Side-chain swaps in a nanobody designed against TonB

The nanobody covers a patch of helix and loop on the energy transducer TonB from Rhodanobacteraceae. At its center is an exposed isoleucine, flanked by two arginines, while a phenylalanine at the end of the chain offers a second hydrophobic foothold.

Target sequence, which may be a single domain of the protein: MSVAATPTPPAPPAAPVDIAPSQDISYNNRQPPRYPISAVRQHQQGTVYLLVLVSPDGSVQDVKVDQSSGYRDLDRAAIEAARKWKFNPGSQDGKPVGGWVKVPVQFKLSDLGF

Starting nanobody: EVQLVESGGGLVQPGGSLRLSCAASGVDLSGSDAGWFRQAPGKGREFVATHEWSGGEWRTNYADSVKGRFTISRDNAGNSVYLQMNSLRAEDTAVYYCLFDKKFGDPDNPAGNYWGQGTQVTVSS

Predicted complex (target, then binder):
């Protein structure tokens, strides 16, 4: 069961804290996306917003583009990077659960030393 | 240690020719996309030429300002990229940088972008 941060009416008894899945930022920063040379050539920059489906063990099951950067090559590079990343599973009733994580992937030419 | 070394720059008269080389060591860049970029004094960096694998074949791209004058090429091993610059003009004066784009990256550089440190080209009478 994927856990969403959705309030539940009416007021239930005290429930365990639900924790949403999240990305492992420290690990993922060491696995930056490839900046395609075609995009460097064309001065393409932007942010791709991905939806990443995380398994209960933290592995990536699926990656979808939620919001395109406007550039196909950047969107594809973002997907490729996300498939190599690590995620923390969520938690429901003390047990690991999977779910979707929204991940921004930013492409800036200044990161390449321009 | 990974190094990209550009060479072949220098001072040349208008109408002259130069051949730039960019050689990689400490990493295998055969099969990577490759290209040349330049930065003139007081200007932003701009694309010059690329050699890219696309649609099942190697393709070359050139900036409009250099078409017909510059030619990008690779050695057979693919670890070096060259730029033959003919009919040089004053506006070609710039620092020229090579770039390799290794699509699968390496453990020490997972992004797989390898930039040279640059070589100066000066076209002056």
């Amino acid at each position: 069961m994927s856990v969403a941060a959705t309030p539940t009416p009416p007021a239930p008894p005290a429930a365990p804290v639900d924790i949403a899945p999240s990305q492992d930022i420290s690990y993922n920063n060491r696995q930056p996306p490839r900046y395609p040379i075609s995009a460097v050539r064309q001065h393409q920059q932007g942010t791709v917003y991905l939806l990443v489906l995380v398994s209960p063990d933290g592995s990536v099951q699926d990656v979808k583009v939620d919001q395109s950067s406007g550039y196909r090559d950047l969107d594809r590079a973002a997907i490729e990077a996300a498939r190599k990343w690590k995620f923390n599973p969520g938690s429901q009733d003390g047990k690991p659960v999977g779910g979707w994580v929204k991940v921004p992937v930013q492409f800036k030419l200044s990161d390449l030393g321009f | 240690e990974v190094q990209l070394v550009e060479s072949g720059g220098g001072l040349v008269q208008p109408g002259g020719s130069l051949r730039l080389s960019c050689a990689a060591s400490g990493v295998d860049l055969s099969g990577s996309d490759a290209g040349w970029f330049r930065q003139a004094p007081g200007k932003g960096r701009e694309f010059v030429a690329t050699h890219e694998w696309s649609g099942g074949e190697w393709r070359t791209n050139y900036a409009d300002s250099v078409k017909g004058r510059f030619t990008i090429s690779r050695d057979n091993a693919g670890n070096s990229v060259y730029l033959q610059m003919n009919s040089l003009r004053a506006e070609d004066t710039a620092v020229y940088y090579c770039l390799f784009d290794k699509k699968f990256g390496d453990p020490d550089n997972p992004a797989g972008n390898y930039w040279g440190q640059g070589t100066q080209v000066t076209v002056s009478s």

All structures and binding effects described here are model predictions, and experiments could show something different. Residues are numbered sequentially along each chain, without an antibody numbering scheme. Every swap is in the nanobody, and each candidate is made from and compared with the parent, the best design so far.

1. The swap p.Lys103Arg, in CDR3, is disfavored by the calculation. The parent's lysine lies against target Arg34, whereas the candidate cannot be placed reliably on the target. Both side chains are positive, so the difference may lie in how the broader guanidinium group fits. Lys103 stays.

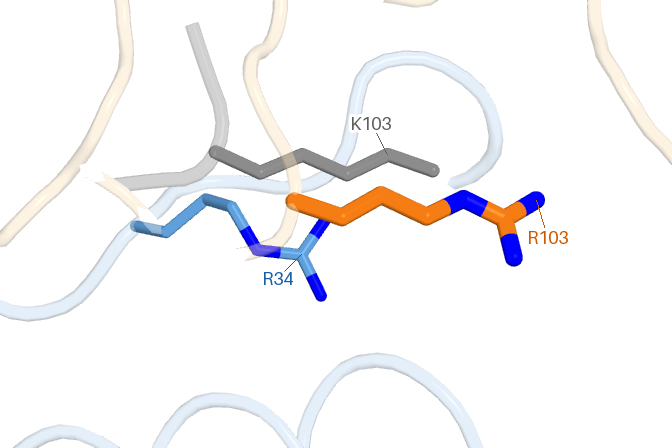
The swap p.Lys103Arg beside target Arg34, with the old side chain in gray, the new one in orange and the target in blue, as in all close-ups. Only one of the repeated predictions is pictured each time, with dashes for its possible hydrogen bonds; the description keeps to bonds found in a majority of the models.

2. With p.Leu99Val, in CDR3, the calculation favors the candidate. Valine still meets target Ile37, although binder Asp33 and Glu52 lose their packing against it and binder Thr50 loses contact with target Arg41. These losses do not explain the gain. The candidate becomes the parent.

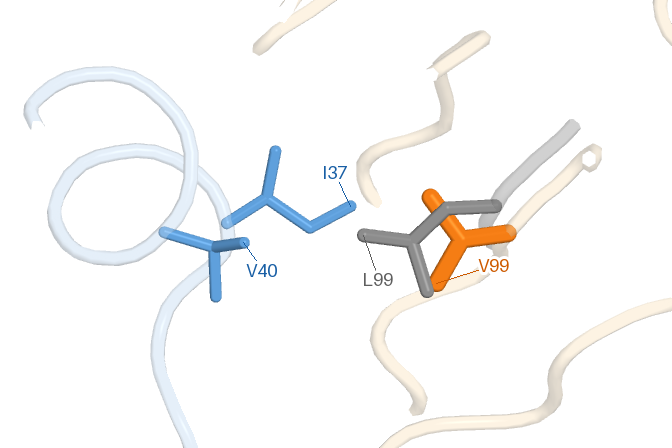
The swap p.Leu99Val with target Ile37 and Val40.

3. In CDR1, p.Asp33Trp is strongly disfavored. The aspartate only grazes target Ile37, and with tryptophan no dependable arrangement of the complex emerges. A large ring might seem a natural partner for isoleucine, but there may be too little room for it. The swap is dropped.

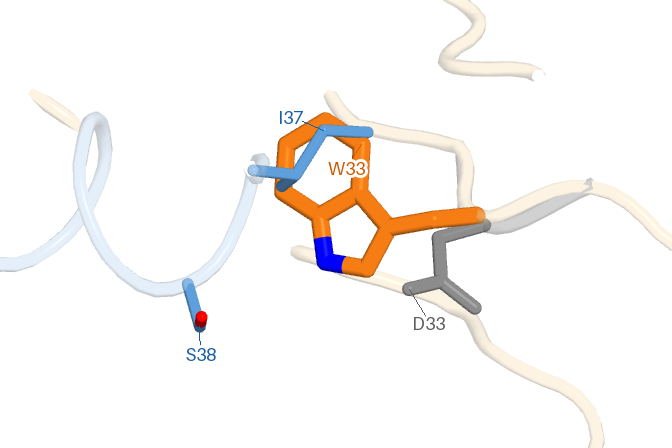
The swap p.Asp33Trp laid onto the parent's pose, near target Ile37 and Ser38.

4. Combining p.Thr50Arg in CDR2 with p.Lys102Asp in CDR3 gives a strongly disfavored candidate. In the parent, Thr50 rests against target Ile37 and Lys102 brushes target Arg34, but the candidate's placement is uncertain. A new arginine could crowd Ile37 or repel target Arg41, though the two swaps cannot be judged separately. Neither is kept.

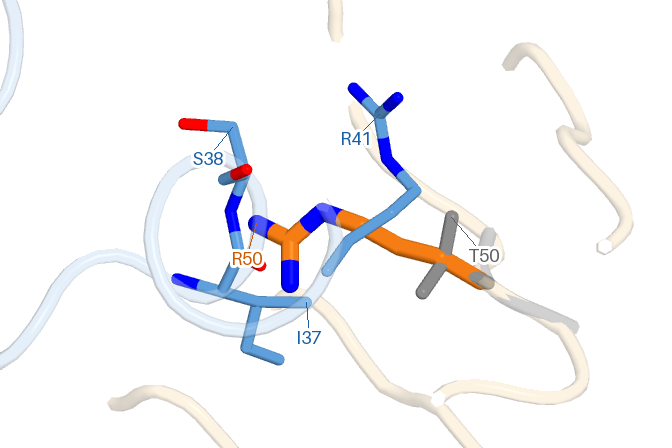
The swap p.Thr50Arg laid onto the parent's pose, with target Ile37, Ser38 and Arg41.

5. The CDR3 swap p.Asp101Phe is disfavored by the calculation. Asp101 forms a salt bridge with target Arg34 and a hydrogen bond to the backbone of target Ile37. Phenylalanine touches Ile37 but makes neither polar interaction. Binder Asp33 and Glu52 regain contact with Ile37, and binder Pro110 reaches target Pro32, apparently without making up the loss. Asp101 remains.

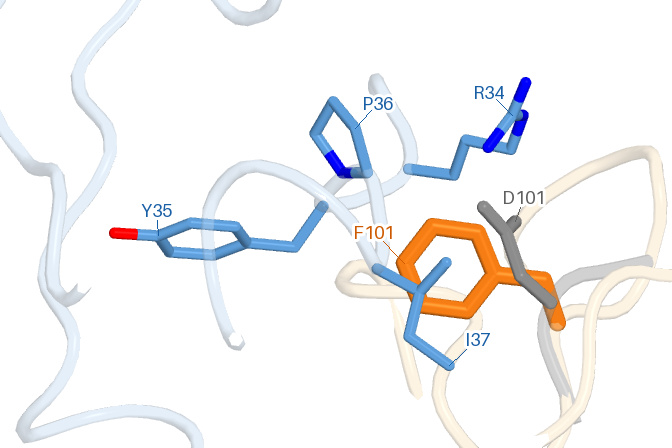
The swap p.Asp101Phe with target Arg34, Tyr35, Pro36 and Ile37.

6. Reversing a CDR2 charge with p.Glu57Arg is favored. Neither side chain has a lasting contact with the target, so the interface offers no direct explanation. An effect on the loop's shape or the overall charge is possible. Arg57 is carried forward.

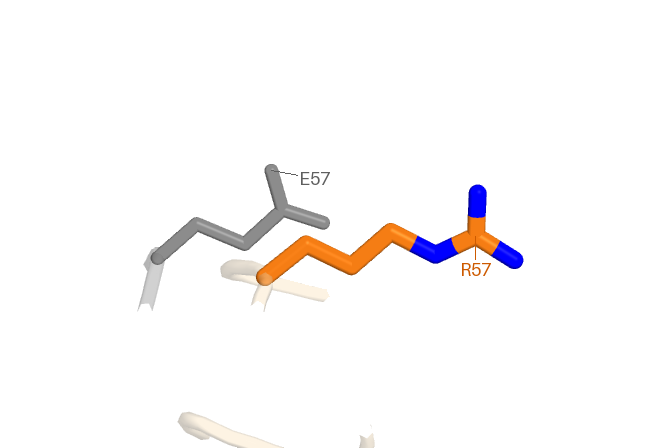
The swap p.Glu57Arg, with no target residue near enough to draw.

7. Together, p.Ser32Ala in CDR1 and p.Ala111Pro in CDR3 are favored by the calculation. Position 32 has no persistent target contact before or after, and position 111 loses a faint one with target Lys84. Elsewhere, binder Asn113 comes to rest against target Arg34. This could reflect a small adjustment of CDR3, but neither swap can be credited alone. Both enter the parent.

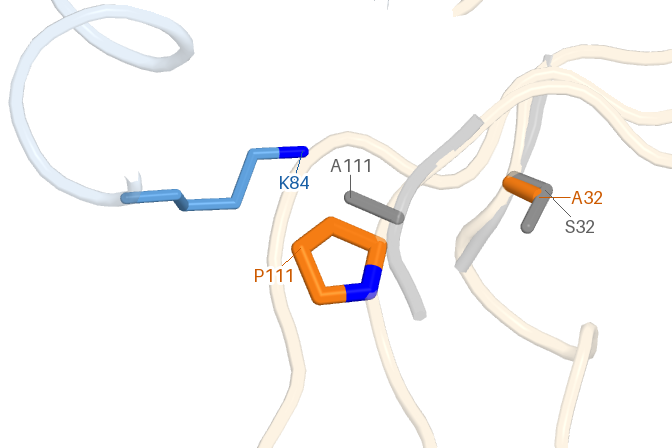
The swaps p.Ala111Pro and p.Ser32Ala, with target Lys84.

8. The CDR3 pair p.Val99Met and p.Gly112Tyr is favored over the parent. Methionine maintains the contact with target Ile37, while tyrosine only skims target Gln31 and Arg34, the latter already brushed by glycine. Binder Asp33 and Glu52 now close against Ile37, and binder Asp101 adds a contact with target Pro36. The pair may let the loops settle more snugly around the central isoleucine, though each swap's share is unknown. Both are kept.

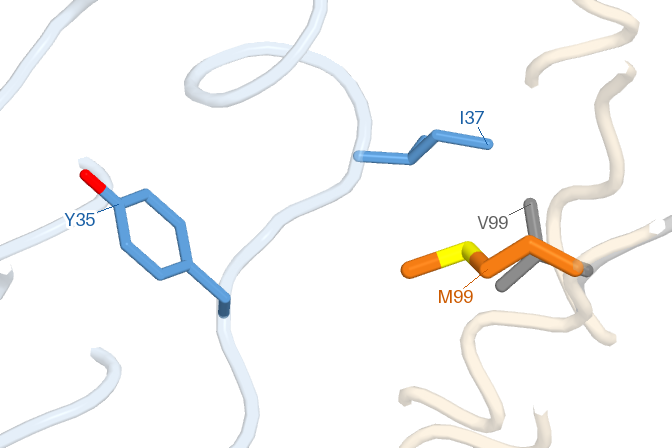
The swap p.Val99Met with target Tyr35 and Ile37.

9. For p.Glu52His, in CDR2, the calculation disfavors the change. Glu52 lies along target Ile37 and Ser38 and forms a salt bridge with target Arg41. Histidine holds none of these contacts, plausibly because it lacks the negative charge that draws glutamate toward the arginine. The parent stands.

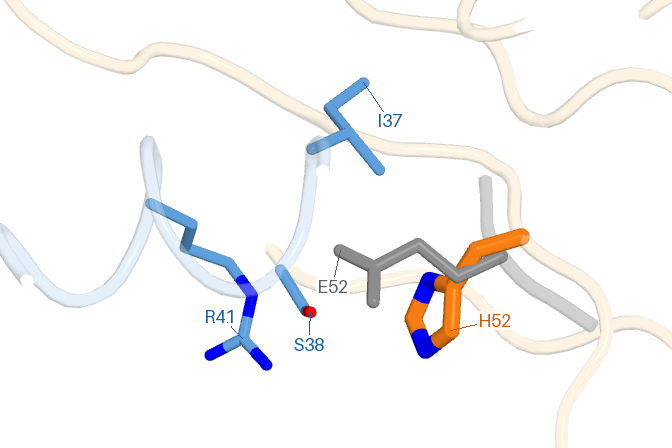
The swap p.Glu52His with target Ile37, Ser38 and Arg41.

10. A candidate carrying p.Gly35Leu in CDR1 and p.Glu52Gln in CDR2 is strongly disfavored. It has no trustworthy placement on the target. Glutamine keeps glutamate's shape but cannot form the salt bridge to target Arg41, and leucine adds bulk where glycine just reached target Ile37. Either could be responsible, and both are discarded.

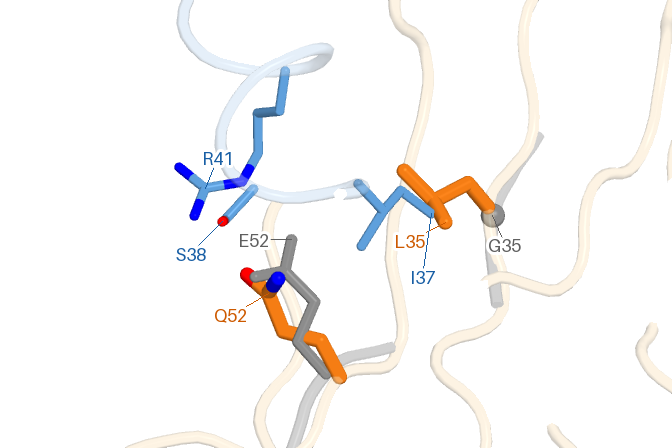
The swaps p.Glu52Gln and p.Gly35Leu laid onto the parent's pose, with target Ile37, Ser38 and Arg41.

11. Pairing p.Glu52Arg with p.Asp101Ser is heavily disfavored. These swaps remove the CDR2 and CDR3 carboxylates that pair with target Arg41 and Arg34, and the modelled complex becomes ill defined. Losing both salt bridges while setting a positive charge near Arg41 is a likely cause. The parent is unchanged.

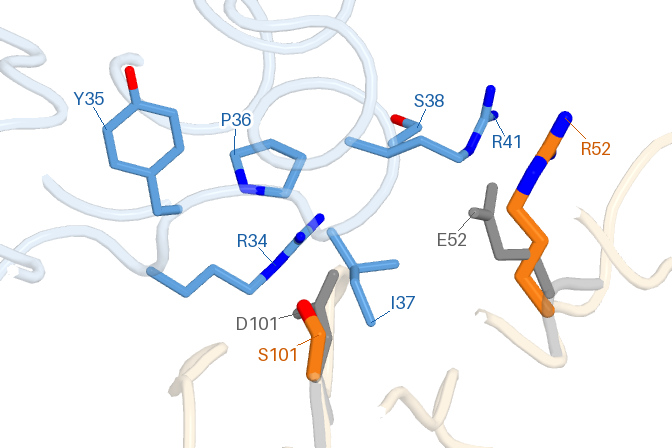
The swaps p.Glu52Arg and p.Asp101Ser laid onto the parent's pose, with target Arg34 through Ser38 and Arg41.

12. When p.Glu52Tyr accompanies the CDR3 swap p.Pro110Ser, the calculation strongly disfavors the result. No clear docking arrangement is found. Tyrosine cannot supply the charge that paired with target Arg41. Pro110 lay only lightly against target Gln31 and Lys84, but replacing it could also loosen the loop. Neither swap goes forward.

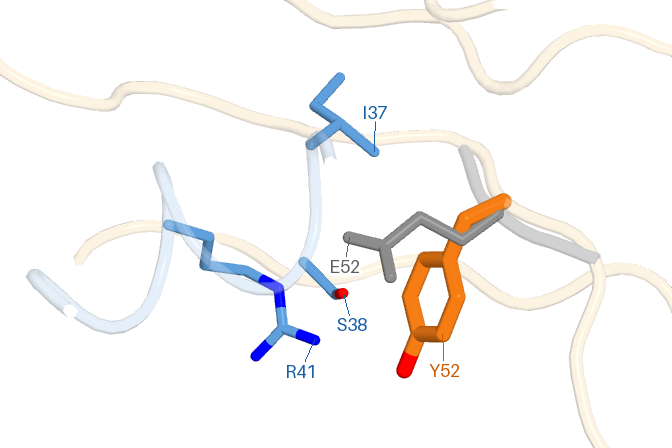
The swap p.Glu52Tyr laid onto the parent's pose, with target Ile37, Ser38 and Arg41.

13. The combination of p.Asp33Lys and p.Asp101Pro is disfavored by a wide margin. Both aspartates touch target Ile37 in the parent, while the candidate's position is unresolved. Proline cannot reproduce Asp101's salt bridge or hydrogen bond and may bend CDR3, and lysine brings positive charge toward an already positive patch. Their separate effects are unknown, and both aspartates stay.

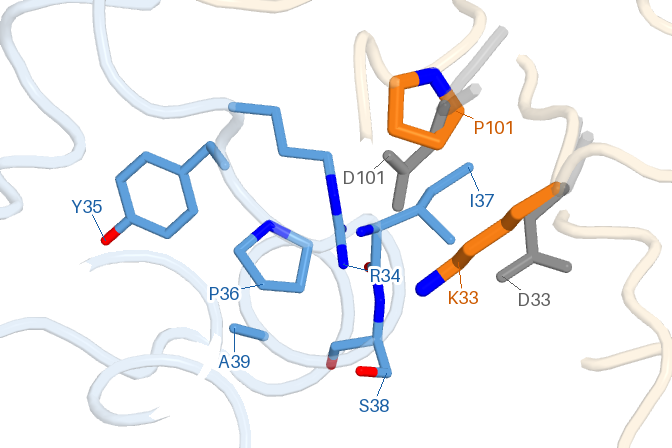
The swaps p.Asp101Pro and p.Asp33Lys laid onto the parent's pose, with target Arg34 through Ala39.

14. Made alone, p.Asp101Val is strongly disfavored. Valine still sits against target Arg34 and Ile37, but the salt bridge, the backbone hydrogen bond and the contact with target Pro36 disappear. Binder Asn113 also loses its contact with Arg34. As with phenylalanine, nonpolar contact seems a poor substitute for the carboxylate. The swap is not kept.

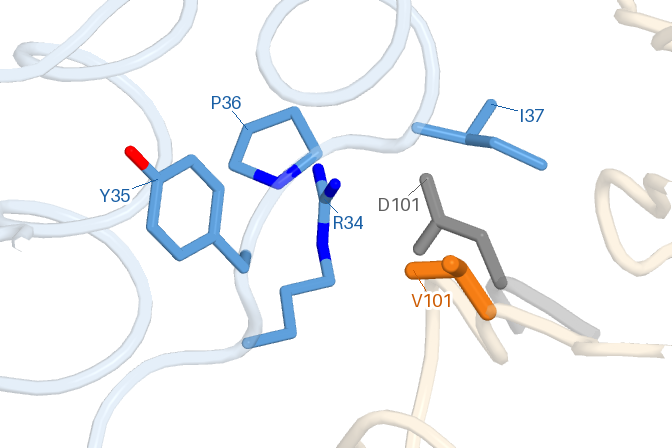
The swap p.Asp101Val with target Arg34, Tyr35, Pro36 and Ile37.

15. Restoring a starting CDR3 residue with p.Pro111Ala leaves the calculation essentially indifferent. In the current parent, the proline leans on target Glu80, whereas alanine makes a backbone hydrogen bond with target Lys84. One contact may offset the other, and proline appears dispensable in this background. The parent retains Pro111.

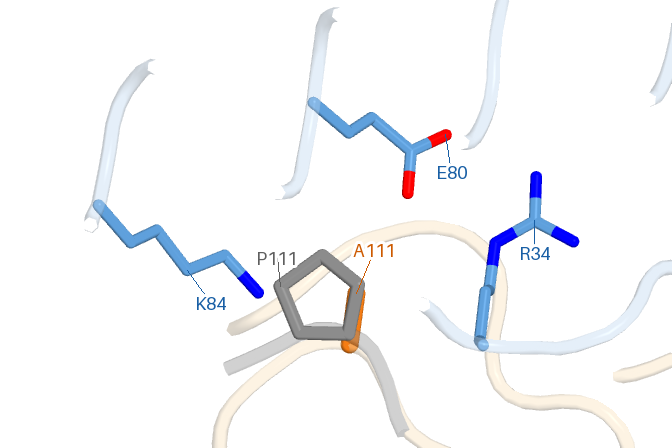
The swap p.Pro111Ala with target Arg34, Glu80 and Lys84.

16. Introducing p.Gly35Pro alongside p.Asp101Glu is strongly disfavored by the calculation. The candidate finds no convincing fit on the target. Glutamate preserves the charge, but its extra length may misalign the interactions with target Arg34 and the Ile37 backbone. Proline could equally distort the nanobody near Ile37, so this result does not rule out glutamate alone. The parent is kept.

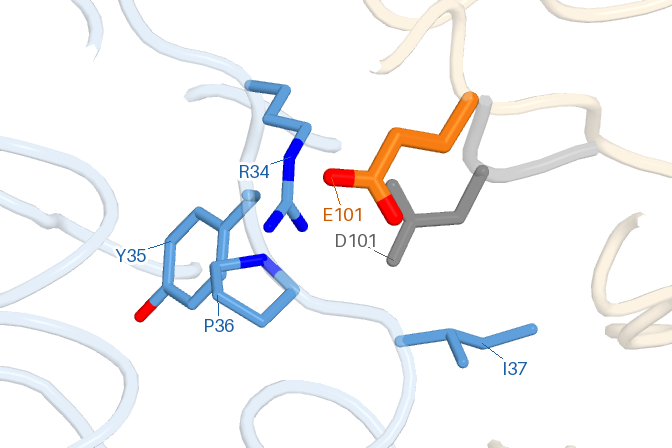
The swap p.Asp101Glu laid onto the parent's pose, with target Arg34, Tyr35, Pro36 and Ile37.

The best design overall is candidate 8, which differs from the start by p.Ser32Ala, p.Glu57Arg, p.Leu99Met, p.Ala111Pro and p.Gly112Tyr. The calculation strongly favors it over the starting nanobody, and its interface is predicted with moderate confidence.

Final nanobody: EVQLVESGGGLVQPGGSLRLSCAASGVDLSGADAGWFRQAPGKGREFVATHEWSGGRWRTNYADSVKGRFTISRDNAGNSVYLQMNSLRAEDTAVYYCMFDKKFGDPDNPPYNYWGQGTQVTVSS

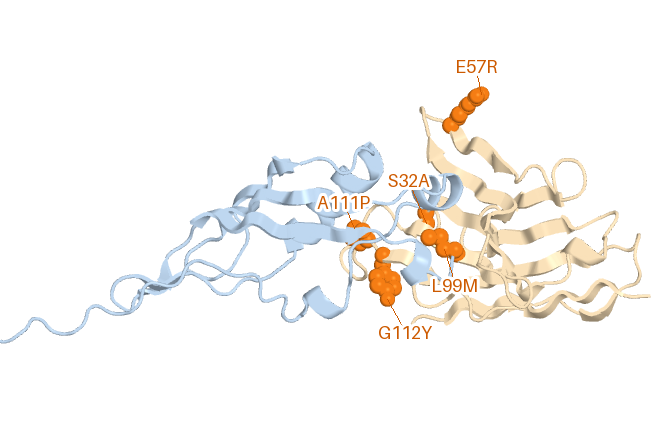
The whole final complex, with the target in pale blue, the binder in pale orange and the side chains that differ from the start as orange spheres.

Against this target, the predictions favor a binder that cups target Ile37 and offers a carboxylate to each flanking arginine. Binder Asp33, Phe37, Thr50 and a nonpolar side chain at position 99, here methionine, line the cup. Binder Glu52 pairs with target Arg41, and binder Asp101 engages both target Arg34 and the Ile37 backbone.

Around this core are modelled contacts that no swap tested. Binder Phe47 and Asn61 meet target Arg41, binder Asn113 hydrogen-bonds to the backbone of target Tyr35, and binder Phe37, Arg45 and Trp115 gather around target Phe114. Away from the core, the predictions prefer arginine to glutamate at binder position 57 and accept either proline or alanine at 111.

The changes to avoid in the binder are removal of the carboxylate at 52 or 101, tryptophan at 33 and arginine at 103. The predictions also caution against leucine or proline at 35, lysine at 33 and arginine at 50, although these were tried only alongside other swaps.